The target is a DUF3168 domain-containing protein, and the sequence here may be just one domain of it. Its binding site spans the exposed edge of a β-sheet, a neighbouring loop and a helix. The binder is a 94-residue miniprotein. None of these binders has been made or assayed, so every structure and every effect on binding is a prediction.

Target sequence: MNPSQVRDGLKTNLQTISGLRVYDLIPDTVTPPAAVVGQLDFTFDIDNARGLDQAQVDVLVIVQRFSERSGQDKLDAFLAGSGTGSIKTALESDRTLSGAVNTLRVTGAEAGTYDSQGVTFLSYRYRLTIWG

Starting binder: GFRPTPPPPELVRRLRALLRAAGRDLDDQTVRNLASAAAIIARELVRRGYSEDEVEAAAEMYGDILRGFLPDDEPEVRRIAREAIREALEERRQ

Computed backbone of the complex, before any changes:
């Protein structure tokens, strides 16, 4: 599995969400809502040398800073497990990542904070498993 | 950097009860994430020093999160959001 093609496919899937800024690297100044595709962690040949690889990757979603009031319908859709605008649905919208892998799954998400330059953001870390 | 916020166990239990009273039986990971979000919001309120208007604004923010799981019940979204934020604030005062 090619790491660059995997990352490009994940970004393409996330970009199906209108208004979401998608990055490979955390920018100096974050403008929510934003998604950052993390590093891939590989495990090779999980199927006894049939050539199937497994990768783990995190996608950090920075939802909003706490000084902002949210009334936008898009925010409530981001965190749902299904439906239009859902991060999980977007990530799984093309499970082959344009043919770069066999499949992927969003295996979990956890809420937390992201701190940058003295500003605290509500954020979620999505965990993915990828096979190919 | 990102820092996960483990949900306080008491807040998870109370939020699950609030959701079940509204007829919603969400999976454990979802309830835990909702509880963590409430705890994060309460932490920021305490850190900043808060007024009643700011508590209401925080409940509206949390309500936006809840609408993804309670799309057709706006009065329940508002009620659960206010109660969750107040319970998270009480948890931090302990």

At the start, the binder's short N-terminal strand pairs with the target's sheet edge, and its second and third helices lie against the sheet and the loop around target F66. Each design adds substitutions to the incumbent, the best binder so far, and is compared with it. Substitutions are always in the binder, and the target's residues are identified as such.

The first design is R48Y, in the second helix, where the arginine hydrogen-bonds to the backbone of target F66. The change is predicted to be tolerated, and the starting binder remains the incumbent. The tyrosine gives up that bond and only grazes target T120, which suggests that the bond contributes little.

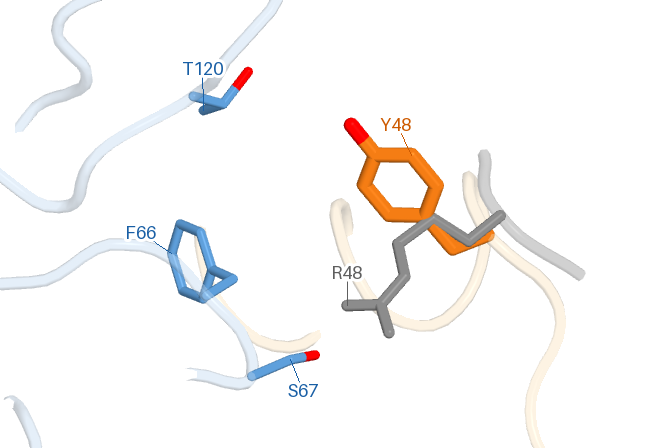
R48Y beside target F66, S67 and T120, with the old side chain gray, the new one orange and the target's residues blue. The close-ups each come from a single predicted structure, whose polar contacts are dashed; the discussion ignores those that don't recur across predictions.

I40Q and E44P both alter the second helix. I40 rests on target F66, G112, T113 and L122, and E44 on target F66 and T120. This design underperforms by a wide margin in silico, and no reliable binding mode emerges. Glutamine brings a polar amide to a largely nonpolar patch, while proline removes a backbone NH that the helix needs. Either could be responsible.

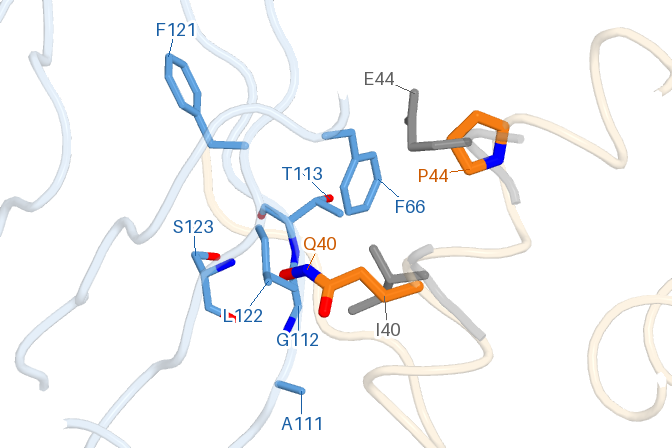
I40Q and E44P with target F66, G112, T113 and L122.

I41Q replaces another second-helix isoleucine, which leans on target F66. By the score, the result is level with the incumbent, and it is not kept. Glutamine still lies against that ring, probably through its methylene groups. Elsewhere, binder N33 and R48 lose hydrogen bonds while binder P4 and N33 find new packing, with no net effect.

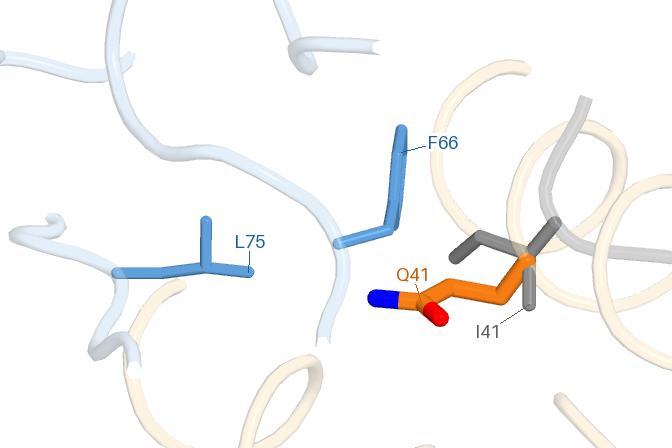
I41Q near target F66 and L75.

The next design pairs I40K with R67H. I40 sits between the target's sheet and target F66, while R67, in the third helix, has no lasting contact. The pair is predicted to be damaging, and the binder's placement becomes uncertain. Burying a lysine charge near target L122 is the likelier cause, although the histidine cannot be ruled out.

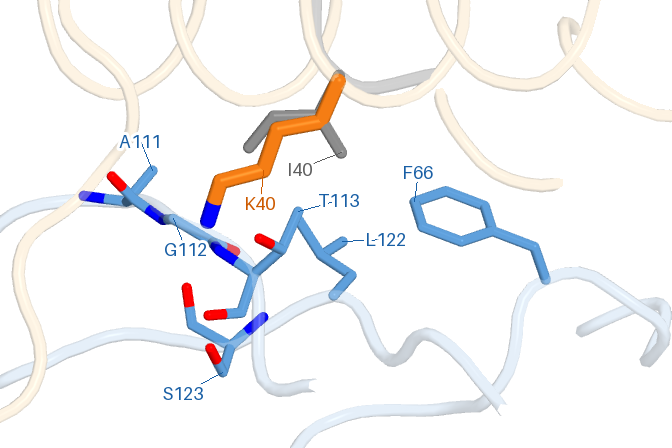
I40K, overlaid on the earlier pose, with target F66, T113 and L122.

F2L, E44A and R48Y are made together. F2, on the binder's strand, lies across target L60, E110 to G112 and S123 to R125. E44 touches target F66 and T120, and R48 bonds to the backbone of target F66. The combination is inferior by the score and has no dependable pose. Since R48Y alone is neutral, suspicion falls on the loss of the phenyl ring or the shortening of E44.

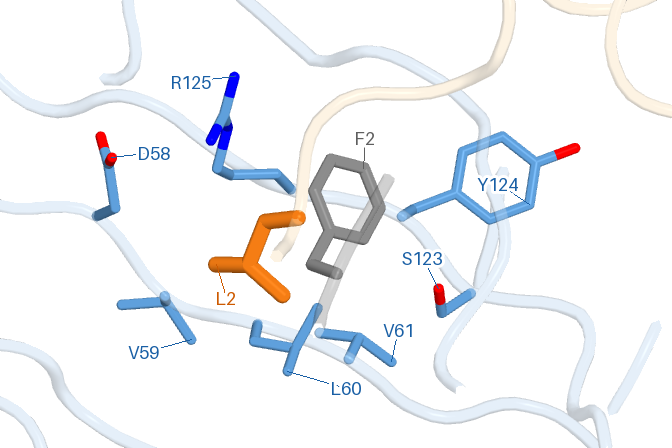
F2L, overlaid on the earlier pose, with target L60, S123, Y124 and R125.

F2L is then made alone, changing only the residue that covers the sheet between target L60 and G112. It is predicted to be severely damaging, and the complex cannot be modelled with confidence. Leucine is hydrophobic too, so shape probably matters: a flat ring can lie over the exposed backbone at a glycine in a way that a branched chain cannot. The contacts do not explain why the preceding triple suffers less.

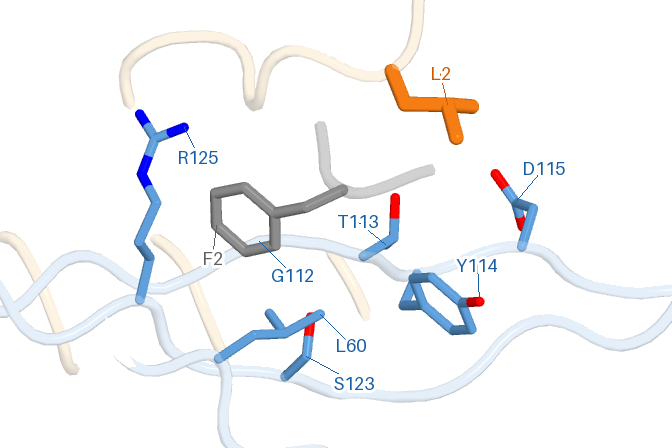
F2L, overlaid on the earlier pose, with target L60, G112, S123 and R125.

G1L adds a side chain to the binder's first residue, whose backbone hydrogen-bonds to that of target D115. In silico it performs about as well as the incumbent, which stays. The leucine brushes target T113, Y114 and D115 without that bond, and binder R3 gains a salt bridge to target D115. The strand's tip seems to offer little for a side chain to bury.

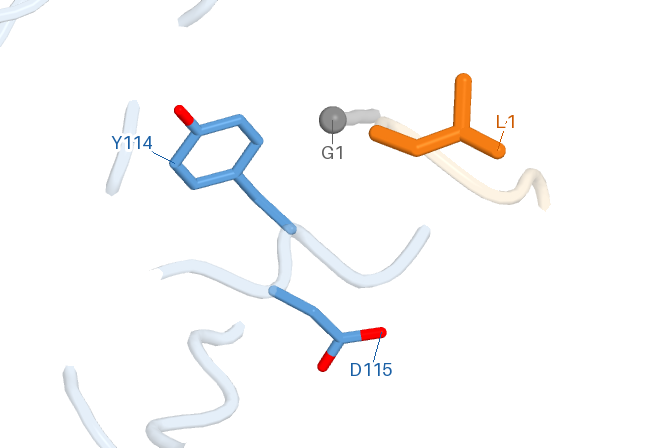
G1L beside target Y114 and D115.

E60D and R67K are charge-preserving substitutions in the third helix. E60 only skims target S70, and R67 has no regular partner. Both together are predicted to be tolerated, without displacing the incumbent. Neither new residue holds on to the target, so little seems to change, though binder R48 now packs against target F66.

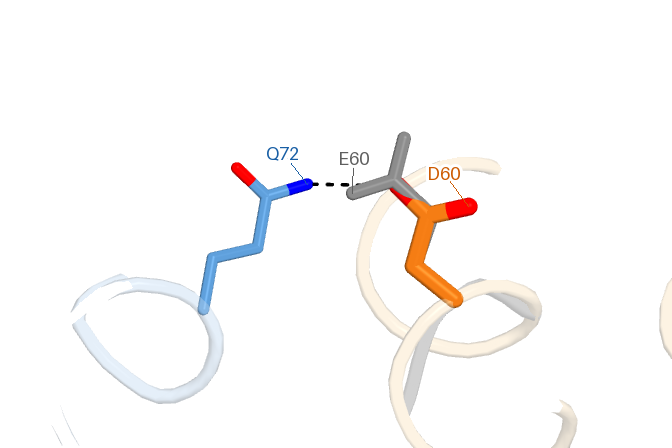
E60D near target Q72, with the old binder overlaid on the new pose.

A57H enlarges a third-helix alanine that makes no consistent contact. The score barely distinguishes this design from the incumbent, and it is set aside. The histidine also fails to engage the target, so the added bulk apparently goes unused.

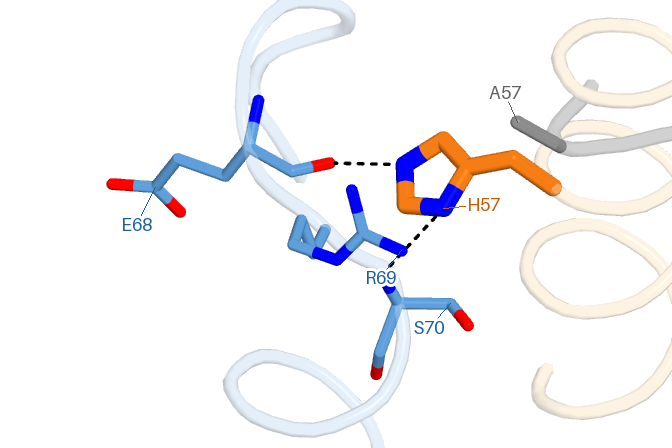
A57H near target E68, R69 and S70.

M61Y lies one turn further along that helix, where the methionine touches target Q64 and F66. It greatly outperforms the starting binder in silico and becomes the incumbent. The tyrosine hydrogen-bonds to the backbone of target Q64 and nestles among target Q64, R65, F66, R69, L75 and L122. Its ring probably fills the space between loop, helix and sheet, while its hydroxyl can satisfy a backbone polar group there. The rest of the interface adjusts: binder R3 forms a salt bridge with target D115, P4 meets target E110 and N33 bonds to the backbone of target A111, while F2, I40 and E44 shed some packing.

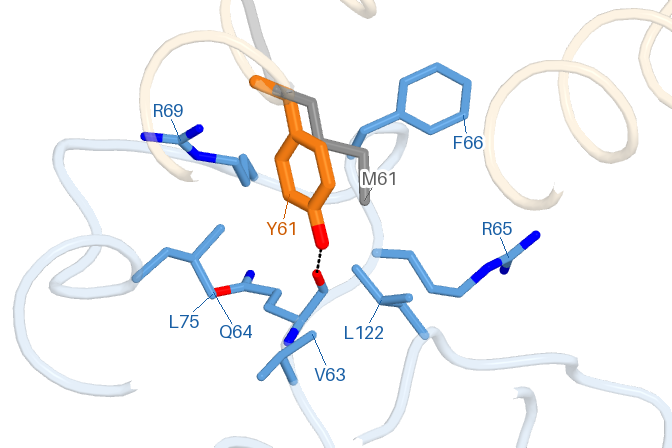
M61Y among target Q64, R65, F66, R69, L75 and L122.

With Y61 in place, P4F and I40P are combined. P4, just after the binder's strand, touches target E110, and I40 lies on target G112, T113 and L122. The design is far inferior by the score and yields no trustworthy pose. A mid-helix proline could distort the face that meets the sheet, and replacing P4 could loosen the segment that positions the strand.

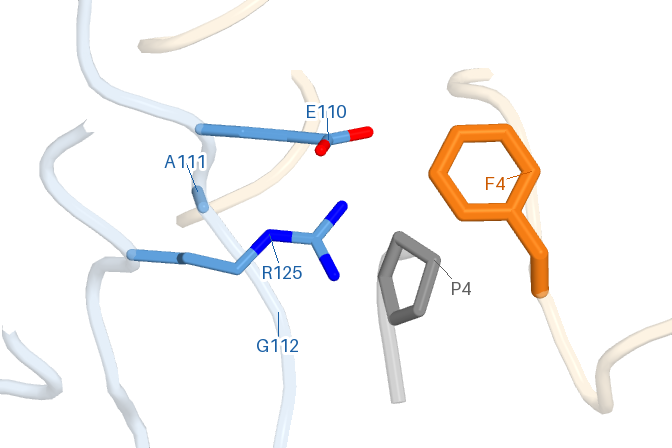
P4F, overlaid on the earlier pose, with target E110, A111, G112 and R125.

Another design carries F2L, P4K and Y61W. F2 covers the sheet, P4 touches target E110, and Y61 sits against the target's loop, bonded to the backbone of target Q64. The prediction is one of heavy damage, with no well-defined complex. Tryptophan is larger than tyrosine and lacks its hydroxyl, but F2L could account for the whole loss, so little is learned about the other two positions.

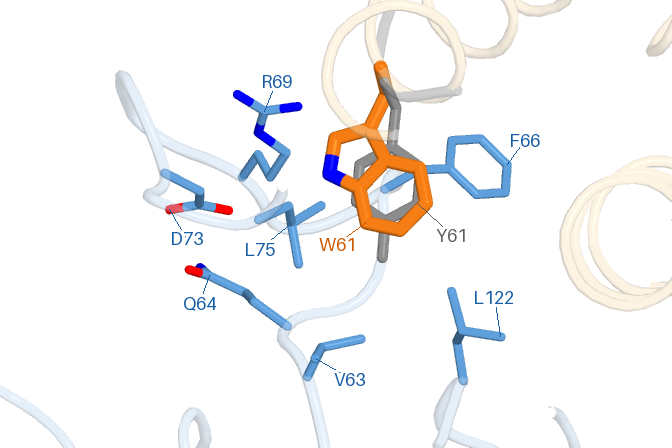
Y61W, overlaid on the earlier pose, with target Q64, F66, R69 and L75.

F2L is next made by itself in the Y61 background, where the phenylalanine contacts target L60, A111, G112 and S123 to R125. It underperforms drastically in silico, and the pose is again unresolved. The gain at binder position 61 apparently cannot make up for losing the ring on the sheet.

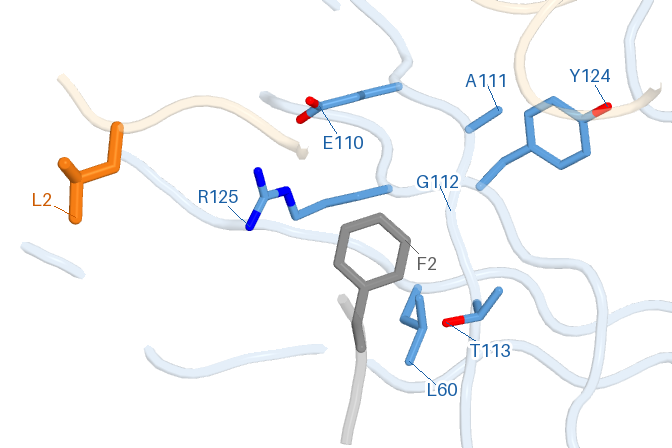
F2L, overlaid on the earlier pose, with target L60, A111, G112 and R125.

E54M and A58E change the third helix beside target F66, which E54 grazes and A58 packs against. Together they are predicted to be highly damaging. The methionine finds no stable contact, and the glutamate only skims target F66 and S67. Binder R3 loses its salt bridge and N33 its hold on target A111. A larger, charged residue at position 58 may fit poorly against the aromatic ring and shift the binder, though E54M could contribute.

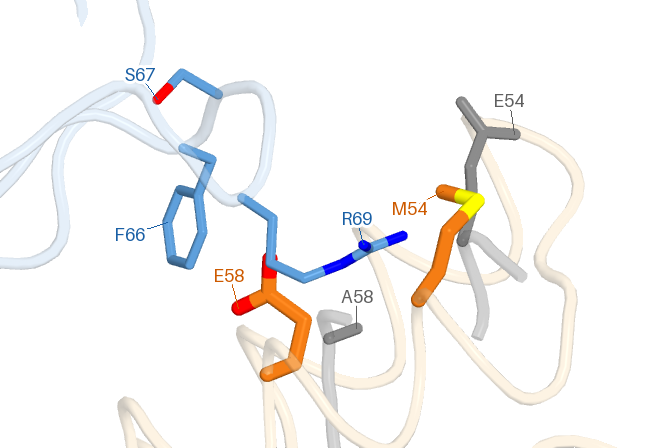
A58E and E54M with target F66, S67 and R69.

F2Y and N33Y introduce tyrosines along the sheet. F2 lies between target L60 and G112, while N33, in the second helix, hydrogen-bonds to the backbone of target A109 and A111. By the score this design is greatly inferior, and no convincing pose is found. Asparagine's compact amide suits an exposed strand edge, and tyrosine probably cannot reproduce those bonds. The added hydroxyl at position 2 may also cost something.

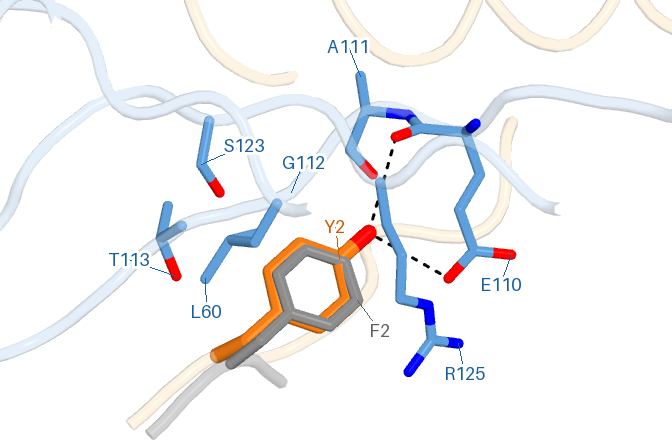
F2Y with target L60, E110, G112, S123 and R125.

S36T and F69H come next. S36, in the second helix, makes glancing contact with target A111, and F69, in the third, rests on target L79. The design outperforms the incumbent in silico and replaces it. T36 now packs against target A111, whereas H69 has no persistent contact and binder T5 loses its backbone bond to target A111. Threonine's extra methyl plausibly improves the fit, but neither substitution is tried alone, and the contacts show no benefit from the histidine.

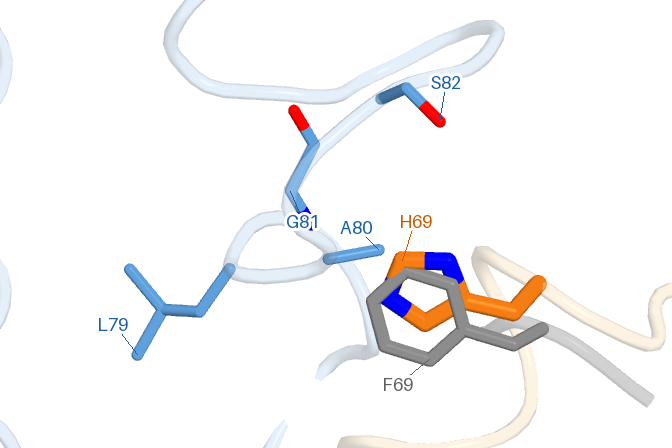
F69H near target L79, A80, G81 and S82.

A58Y and D64P both fall in the third helix. A58 lies against target F66, and D64 forms a salt bridge with target R69 while touching target L75. This pair underperforms badly in silico. Neither new residue keeps a contact. Binder Y61 loses its hydrogen bond, E44 its salt bridge to target R65, and L45 its packing on target F66. Bulk at position 58 or a proline kink at 64 could each dislodge the helix that presents Y61.

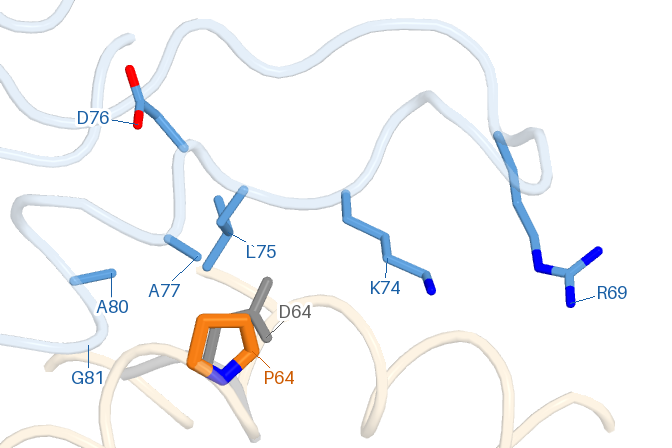
D64P near target R69, L75 and D76.

F2Y returns with A37G and E44R. F2 occupies its usual place on the sheet and A37 touches target L122. E44 forms a salt bridge with target R65, hydrogen-bonds to target S67 and packs against target F66. The trio is predicted to be very damaging. Y2 keeps much of the packing and bonds to the backbone of target E110, but G37 scarcely reaches target L122, and R44 puts a positive charge beside target R65. Repulsion and a less stable, less well packed helix are plausible causes, though the tyrosine may share the blame.

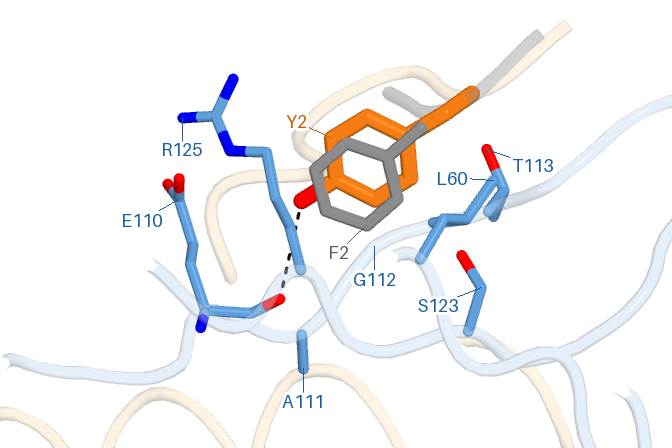
F2Y with target L60, E110, G112, S123 and R125.

I40V, D64N and R67N form another triple. I40 contacts target G112 and T113, D64 pairs with target R69 and touches target L75, and R67 has no fixed partner. This design is superior by the score and becomes the incumbent. V40 sits on target T113 and L122, keeping that patch nonpolar. N64 gives up the salt bridge, stays against target L75 and hydrogen-bonds to the backbone of target Q72, with a main-chain bond to target D76 as well. N67 also bonds to target D76. Neutral amides may suit this partly acidic helix, but the gain belongs to the three substitutions jointly.

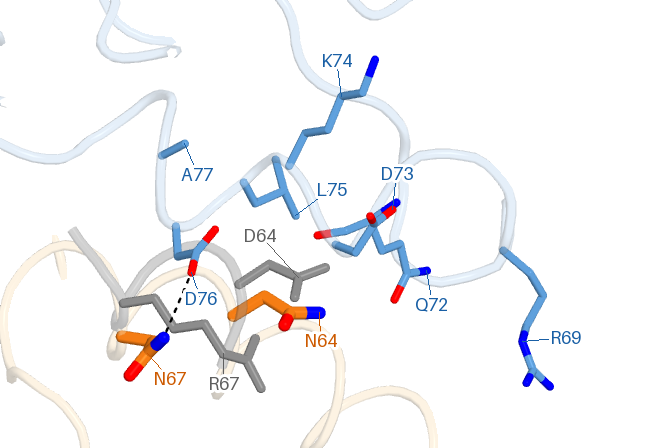
D64N and R67N with target R69, Q72, L75 and D76.

That design is the best overall. It carries S36T, I40V, M61Y, D64N, R67N and F69H, far outperforms the starting binder in silico, and has a confidently predicted interface.

Final binder: GFRPTPPPPELVRRLRALLRAAGRDLDDQTVRNLATAAAVIARELVRRGYSEDEVEAAAEYYGNILNGHLPDDEPEVRRIAREAIREALEERRQ

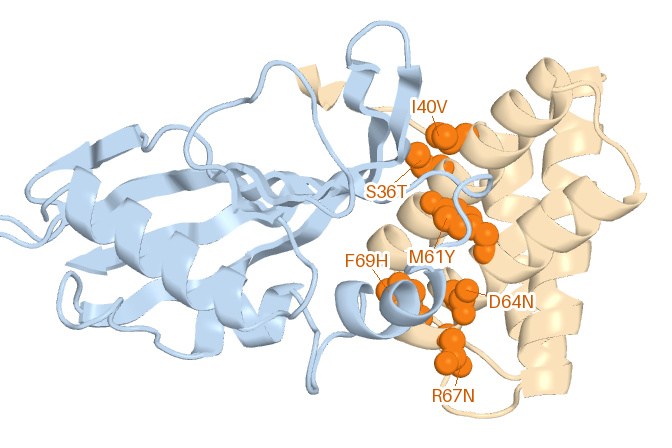
The whole final complex, with the target pale blue, the binder pale orange and the side chains that differ from the start as orange spheres.

For this target, the predictions favor two aromatic anchors: binder F2 on the sheet near target L60 and G112, and binder Y61 between the loop and target L75, bonded to the backbone of target Q64. These have the clearest support, since each position is changed alone with a large effect.

The evidence elsewhere comes mostly from combined substitutions and modelled contacts. Along the sheet, it favors backbone pairing by binder R3, the amide of N33 at the strand edge, and compact residues such as T36, A37 and V40 against target A111, T113 and L122. At the loop, it favors a small residue at binder position 58 beside target F66, and an acidic one at 44 facing target R65. Along the target's helix, it favors asparagines at binder positions 64 and 67.

The predictions argue most firmly against leucine at binder position 2. They also discourage proline in the contacting helices, polar or charged residues at 40, bulk at 33 or 58, and positive charge at 44. The substitutions tried at binder positions 1, 41, 48, 57 and 60 make little predicted difference.